Q: The target is a bacterial Elp3/MiaA/NifB-like radical SAM core domain-containing protein: MERYAEISTKMPREFVLLQGLGCKWAKCSFCDYHTDVSDNPFEVNRKVLNRVTGKYGVLDVINSGSGIELDEQTLELIKKVVDEKKIHTIWFEMHYMYRNRLEEFAKRFAPARVKFRCGIESFDGVRRRQWNKGVPADVTVADVAKYFSGVCLLVCTQGDTKERIITDIELAKKHFEYMSVNLFCNNGTKVRRDESLADWFVKEVYPLIKDDDRIEVLIGNTDLGVG

The starting binder is a nanobody: QLQLQESGPGLVKPSETLSLTCTVSGGSVSSGNSIWGWIRQPPGKGLEWIGHILNGEDTNYNPSLENRVTISVDTSKNQFSLKLSSVTAADTAVYYCARFRVFKHGILIIDVRGQGTLVTVSS

Predicted structure:
């Protein structure tokens, strides 16, 4: 996908993929995307942000880490673009560890409303520990919902189960305004996709959730407008 | 400068196998941690990820195409290839080869892309 997309369905928005300074946590077993770095991330991000038109009044910003970890020049440019293009709502993604800094971070973008997705990946604390996610096993759905408007879920790694996947989606539907459901693709890590489980997910789960406006499913890395 | 060039037949009969090759120049197909793959754009539709190969051996295929797709690397020719079996008219598209970079949520950013080649499935 290019680093800019217009999403015209479910939650209409402009979607930007920005380059960070590197993920602060950087220890998740499934993650190799902390390698999305360069000598000049601001120049990469400036080119992407120049494409923002304000068409939908909503800007969705993700980077290969938490949004608060973006460089200061990039954060200042986002503010400038949001003001100039009359963007009223901004989404960022954050690790749970930043939950107590979200309110202050959001003030940077006033009067625009800032909403956050938590990269929780699963509400199952055992699964999070297996992934070395850095979120305590006793953190509950209610704890996450206290700070975040949405969540990102990871499904179909080896060792996953149908029950866990269904339970996570049902909990997210009950407690959050928005979720992304990411079907795991093999990458540079040792974590592998469960191919039988992935086939089941595509055939049996996806048809039941594909038309829910609160759920964006990332199958094959294309559902957010590969472009 | 890394450059990618698609080659292969522009016309394929229904039920046959679509076969494309991507020639890599200005770099090596066997570079460490390289992700090579294929995308397509059917007429009047958005881009569709077909699949990719990681480090010359780990493959990931779009689940909706999985049973029909094979991607492989030929290091001696500095090429990688796509085979899509049992094609129908729905497989008519512009096909692009690409090098990818990994992003959050397993999203693949197109790092370098070929010019694209139209493949028509027709009797």
């Amino acid at each position: 996908m290019e680093r800019y997309a217009e999403i015209s369905t479910k939650m209409p928005r402009e979607f930007v993929l920005l380059q960070g300074l590197g993920c602060k946590w950087a220890k998740c077993s499934f993650c190799d995307y902390h390698t999305d770095v360069s000598d000049n991330p601001f120049e990469v991000n400036r080119k992407v942000l120049n494409r923002v038109t304000g068409k939908y009044g909503v800007l969705d910003v993700i980077n290969s880490g938490s949004g608060i970890e973006l460089d200061e020049q990039t954060l200042e440019l986002i503010k400038k673009v949001v003001d100039e293009k009359k963007i009223h709502t901004i989404w960022f993604e954050m690790h749970y560890m930043y939950r107590n800094r979200l309110e202050e971070f959001a003030k940077r973008f006033a009067p625009a409303r800032v909403k956050f997705r938590c990269g929780i990946e699963s509400f199952d604390g055992v699964r999070r520990r297996q992934w070395n996610k850095g979120v305590p096993a006793d953190v509950t759905v209610a704890d996450v919902a206290k700070y975040f408007s949405g969540v990102c879920l990871l499904v179909c790694t080896q060792g996953d189960t149908k029950e866990r996947i269904i339970t996570d989606i049902e909990l997210a539907k009950k407690h959050f305004e928005y979720m992304s459901v990411n079907l795991f693709c093999n990458n540079g890590t040792k974590v592998r996709r469960d191919e039988s489980l992935a086939d089941w997910f595509v055939k049996e789960v996806y048809p039941l959730i594909k038309d829910d406006d609160r759920i964006e499913v990332l199958i094959g890395n294309t559902d957010l407008g590969v472009g | 400068q890394l450059q990618l060039q698609e080659s292969g037949p522009g016309l394929v009969k229904p039920s046959e196998t679509l076969s494309l090759t991507c020639t890599v120049s200005g770099g090596s197909v066997s570079s460490g941690n390289s992700i090579w793959g294929w995308i397509r754009q059917p007429p009047g539709k958005g881009l569709e990820w077909i699949g990719h190969i990681l480090n010359g051996e780990d493959t990931n295929y779009n689940p909706s195409l999985e049973n029909r797709v094979t991607i492989s690397v030929d290091t001696s020719k500095n090429q990688f290839s796509l085979k899509l079996s049992s094609v129908t008219a729905a497989d008519t598209a512009v096909y692009y080869c690409a090098r990818f970079r990994v992003f959050k949520h397993g999203i693949l950013i197109i790092d370098v892309r070929g010019q694209g080649t139209l493949v028509t499935v027709s009797s």

How does it sit on the target?

A: Structures and outcomes here are all computed, not measured, with each edit judged by how a model rates the predicted interface. Numbering runs sequentially along each chain, without an antibody scheme.

CDR3 makes most of the contacts. Its F103, I107 and I109 gather around target L17, while its R101 and K104 form salt bridges with target D36 and E93, respectively. The backbone at binder L108 and I110 hydrogen-bonds to that of target M1. CDR2 also touches the target, as do framework residues W49 and P63.

Q: With that design as the current lead, what does G106S in CDR3 do?

A: It is predicted to be neutral. The glycine only grazes target N182 and N221, whereas serine rests against N182 and hydrogen-bonds to it. Next door, binder H105 loses its hydrogen bond to target E93, so gains and losses may cancel. Glycine stays.

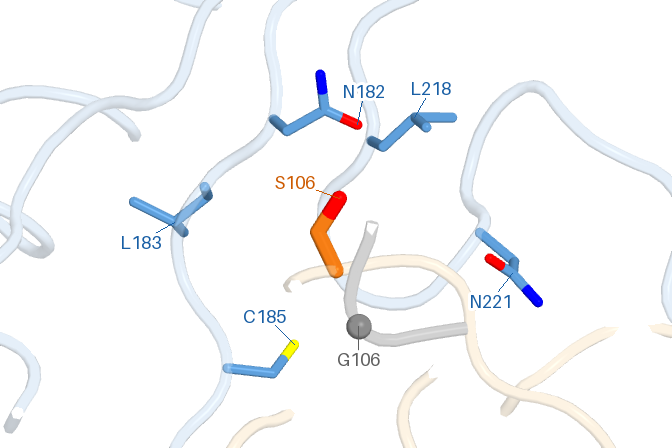
G106S is shown near target N182 and N221, with the old residue gray, the new side chain orange and target residues blue. Throughout, dashed lines are the polar contacts of just the one model drawn; some don't hold up in repeat predictions, and the text doesn't count them.

Q: What about K104R, in the same loop?

A: This mutant scores far below the current lead. Lysine lies against target Y33, pairs with E93 and hydrogen-bonds to the backbone of N63 and G65. Arginine keeps the charge, but its broad, flat tip may not fit there. That is an inference, since the mutant cannot be placed reliably.

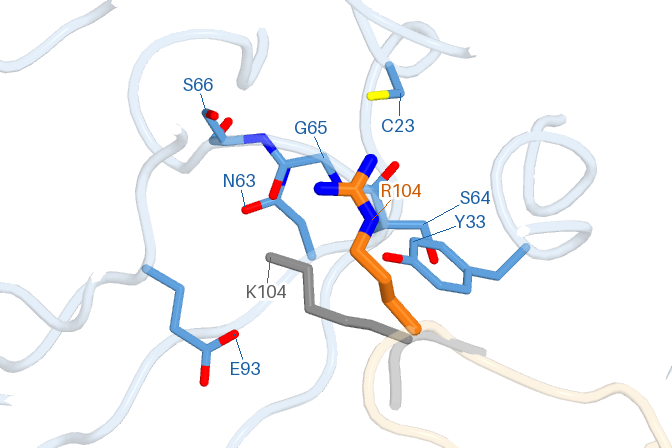
K104R is overlaid on the earlier design's pose, beside target Y33, N63, G65 and E93.

Q: And K104I?

A: The modelled interaction is about as strong as before, and lysine is retained. Isoleucine gives up the salt bridge and side-chain hydrogen bonds but nestles against target Y33 and I62, while binder H105 gains a backbone hydrogen bond to target Y33. Positive charge therefore seems dispensable at 104, and fit may matter more.

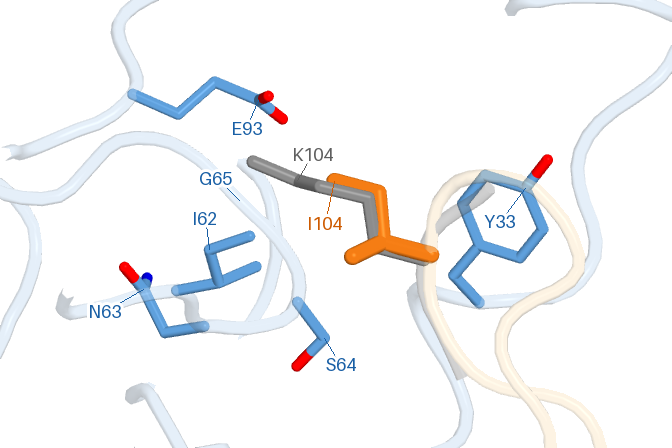
K104I appears with target Y33, I62 and E93.

Q: How does L108I in CDR3 fare?

A: It scores level with the current lead and is not kept. Leucine's backbone bond to target M1 gives way to one with target N221, which the isoleucine also leans on. Binder W49 loses touch with target T222. A position that bonds through its backbone plausibly tolerates a change in side-chain branching.

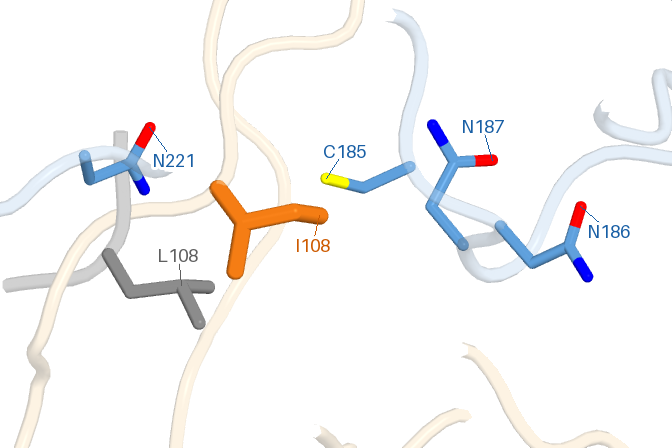
L108I is drawn with target C185, N186, N187 and N221.

Q: What happens with F103R?

A: It is predicted to bind far worse. The CDR3 phenylalanine sits among target L17, D36, I62 and N63, and with arginine no dependable binding arrangement emerges. Placing a charge beside leucine and isoleucine probably costs more than any pairing with target D36 could repay.

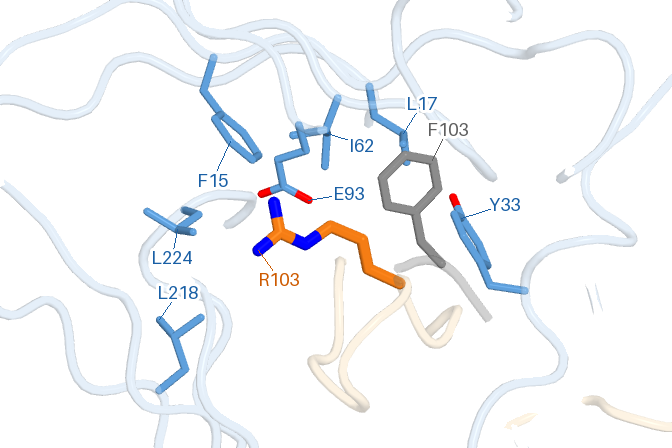
F103R is shown with target F15, L17, Y33 and I62.

Q: Further along CDR3, what does I109E do?

A: The modelled interaction gets much weaker. Isoleucine rests on target R3 and L17, while the glutamate mutant has no trustworthy placement. Glutamate could in principle pair with that arginine, but the site seems to need nonpolar surface more than an opposite charge.

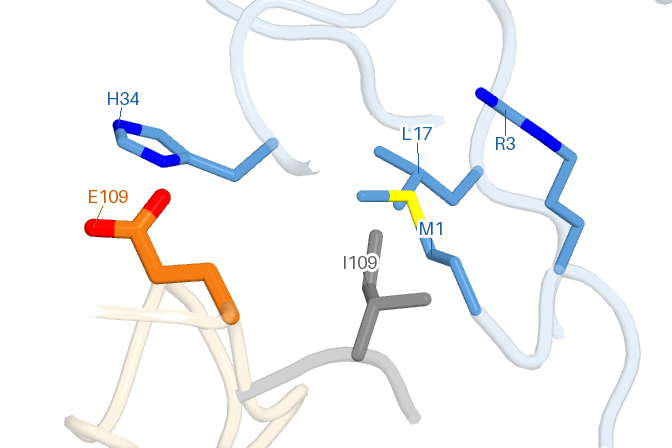
I109E appears near target M1, R3 and L17.

Q: And I109N?

A: This edit is predicted to be strongly deleterious, again leaving the pose uncertain. Asparagine is uncharged and not far from isoleucine in size, so charge alone cannot explain both results. A polar group is probably a poor substitute for hydrocarbon against target R3 and L17.

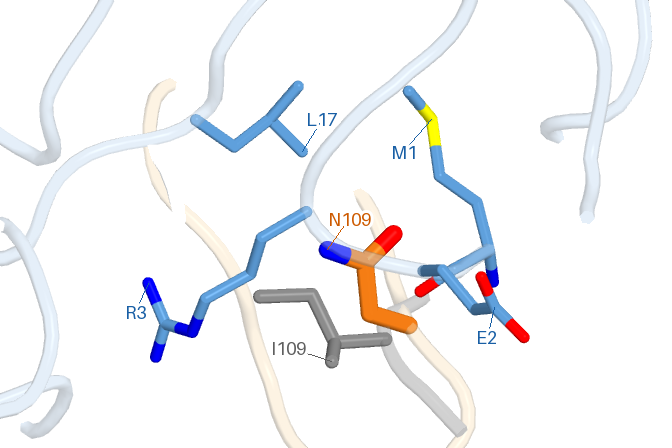
I109N is overlaid on the earlier design's pose, with target M1, E2, R3 and L17.

Q: Over in CDR2, what about Y61F?

A: Predicted binding is essentially unchanged, so tyrosine stays. Neither ring makes lasting contact with the target, which may be why removing the hydroxyl matters little. Binder W49 loses its contact with target T222 at no evident cost.

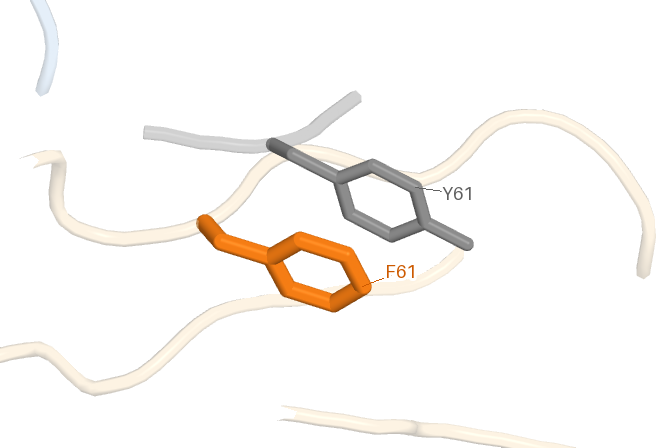
Y61F is shown with no target residue close enough to draw.

Q: Back in CDR3, how does G106H compare?

A: It scores about the same as the current lead and is not adopted. Histidine lies against target N182 and L218, where glycine offered almost nothing, and binder I39 and I110 pick up target V226. However, binder H105 gains target F30 while losing its hydrogen bond to E93 and its packing on C152 and L218. As with serine, a side chain here seems to redistribute contacts without a net gain.

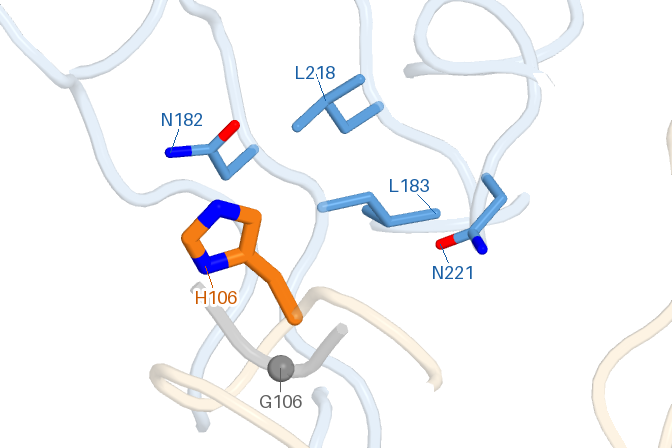
G106H is drawn beside target N182, L218 and N221.

Q: What does Y61L do?

A: It is predicted to be neutral, and the starting design remains the current lead. Leucine, like tyrosine, has no consistent target partner here, so the interface apparently does not need an aromatic ring at 61.

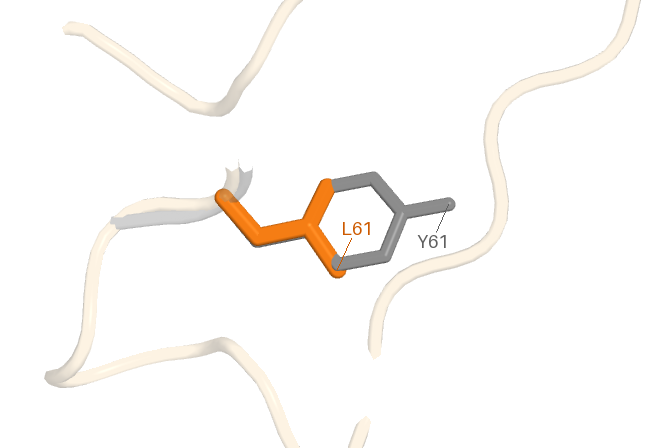
Y61L is shown with the old binder overlaid on the new pose and no target residue within drawing range.

Q: How about I109L?

A: This mutant is predicted to bind better and becomes the current lead. The side chain keeps target R3 and trades L17 for E2. Leucine is as large and greasy as isoleucine but branches farther from the backbone, which may suit the hydrocarbon stems of those charged target residues. That reading also fits the poor predictions for glutamate and asparagine.

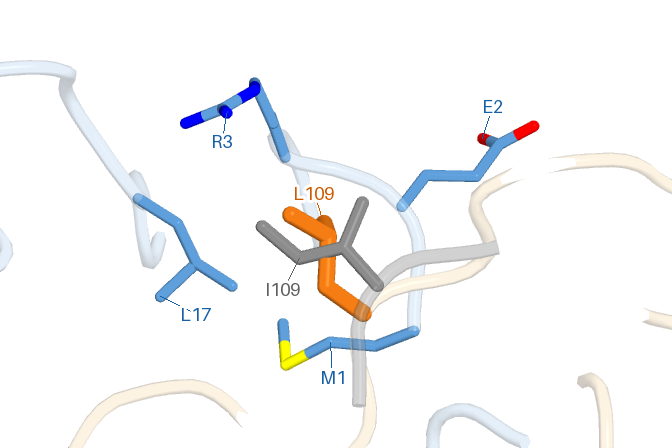
I109L appears with target M1, E2, R3 and L17.

Q: On that background, what does L109G do?

A: It scores far below the current lead, so leucine stays. Glycine removes the side chain that lay along target E2 and R3, and no reliable complex is predicted. Added loop flexibility may contribute, but all the mutants at 109 are consistent with a need for nonpolar bulk.

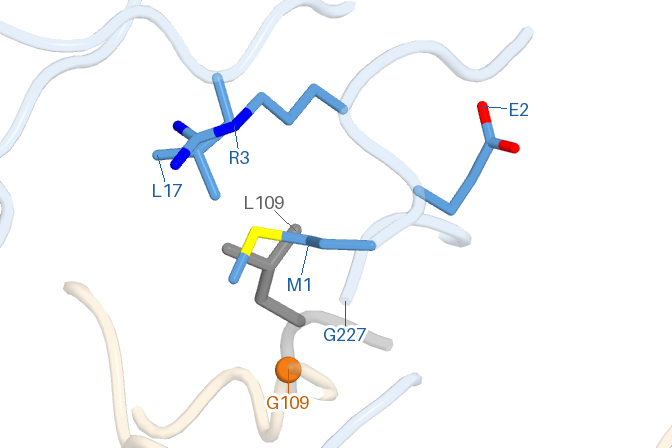
L109G is shown near target E2, R3 and L17.

Q: What is the effect of N60M in CDR2?

A: The modelled interaction gets stronger, and the edit joins I109L in the current lead. Before the edit, the asparagine hydrogen-bonds to target R193. Methionine instead settles onto target L183, C185 and I219, and covering that hydrophobic patch with a flexible, nonpolar chain probably outweighs the lost bond. Binder V102 also gains target C185, although binder D58 comes near the like-charged target E195.

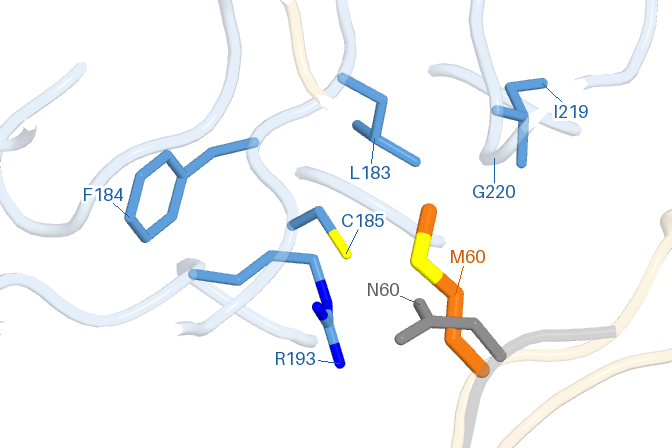
N60M is drawn with target L183, C185, R193 and I219.

Q: And V102P, in CDR3?

A: It is predicted to bind worse, and valine is kept. Valine touches target C185 and N187, whereas proline meets target D32 instead. Binder L109 also shifts from target E2 to L17. Proline restricts the backbone, so it may reshape the loop as well as giving up valine's packing.

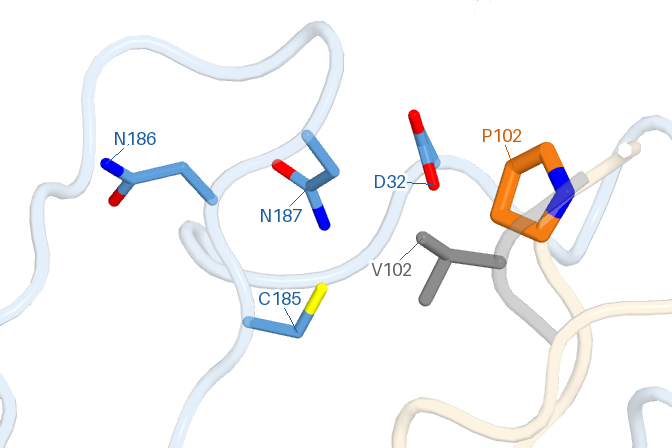
V102P appears beside target D32, C185 and N187.

Q: Which design ranks highest overall?

A: The N60M/I109L mutant, which scores far above the start and has a moderately confident predicted interface. Its sequence is: QLQLQESGPGLVKPSETLSLTCTVSGGSVSSGNSIWGWIRQPPGKGLEWIGHILNGEDTMYNPSLENRVTISVDTSKNQFSLKLSSVTAADTAVYYCARFRVFKHGILLIDVRGQGTLVTVSS

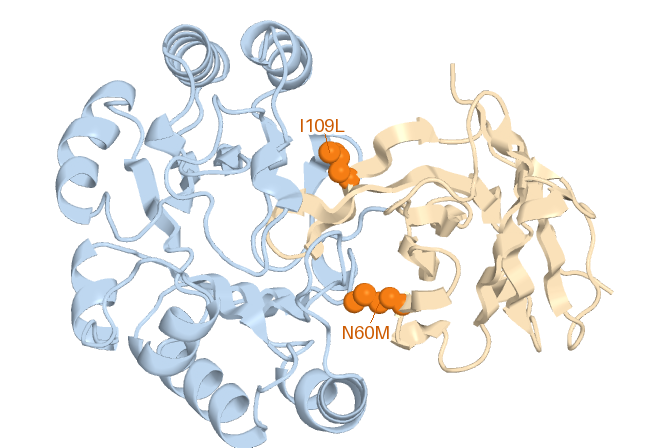
The whole final complex shows the target in pale blue and the binder in pale orange, with the N60M/I109L side chains as orange spheres.

Q: What does this target want from a binder?

A: The predictions favor well-fitted nonpolar side chains: leucine at binder 109 against target E2 and R3, methionine at 60 on target L183, C185 and I219, phenylalanine at 103 beside target L17, and valine at 102 on target C185 and N187. At binder 104, either lysine reaching target E93 or isoleucine against target Y33 and I62 serves.

In the final model, binder R101 pairs with target D36, binder H105 hydrogen-bonds to target E93 and N182, the CDR3 backbone pairs with target M1, and framework W49 and P63 cover target I219, though no mutant isolates their worth. Binder positions 61, 106 and 108 tolerate the edits tried without gaining from them.

The predictions disfavor polar residues or glycine at binder 109, arginine at 103 or 104, and proline at 102. A nearby opposite charge on the target is not enough reason to put a charged residue where a hydrophobic one packs.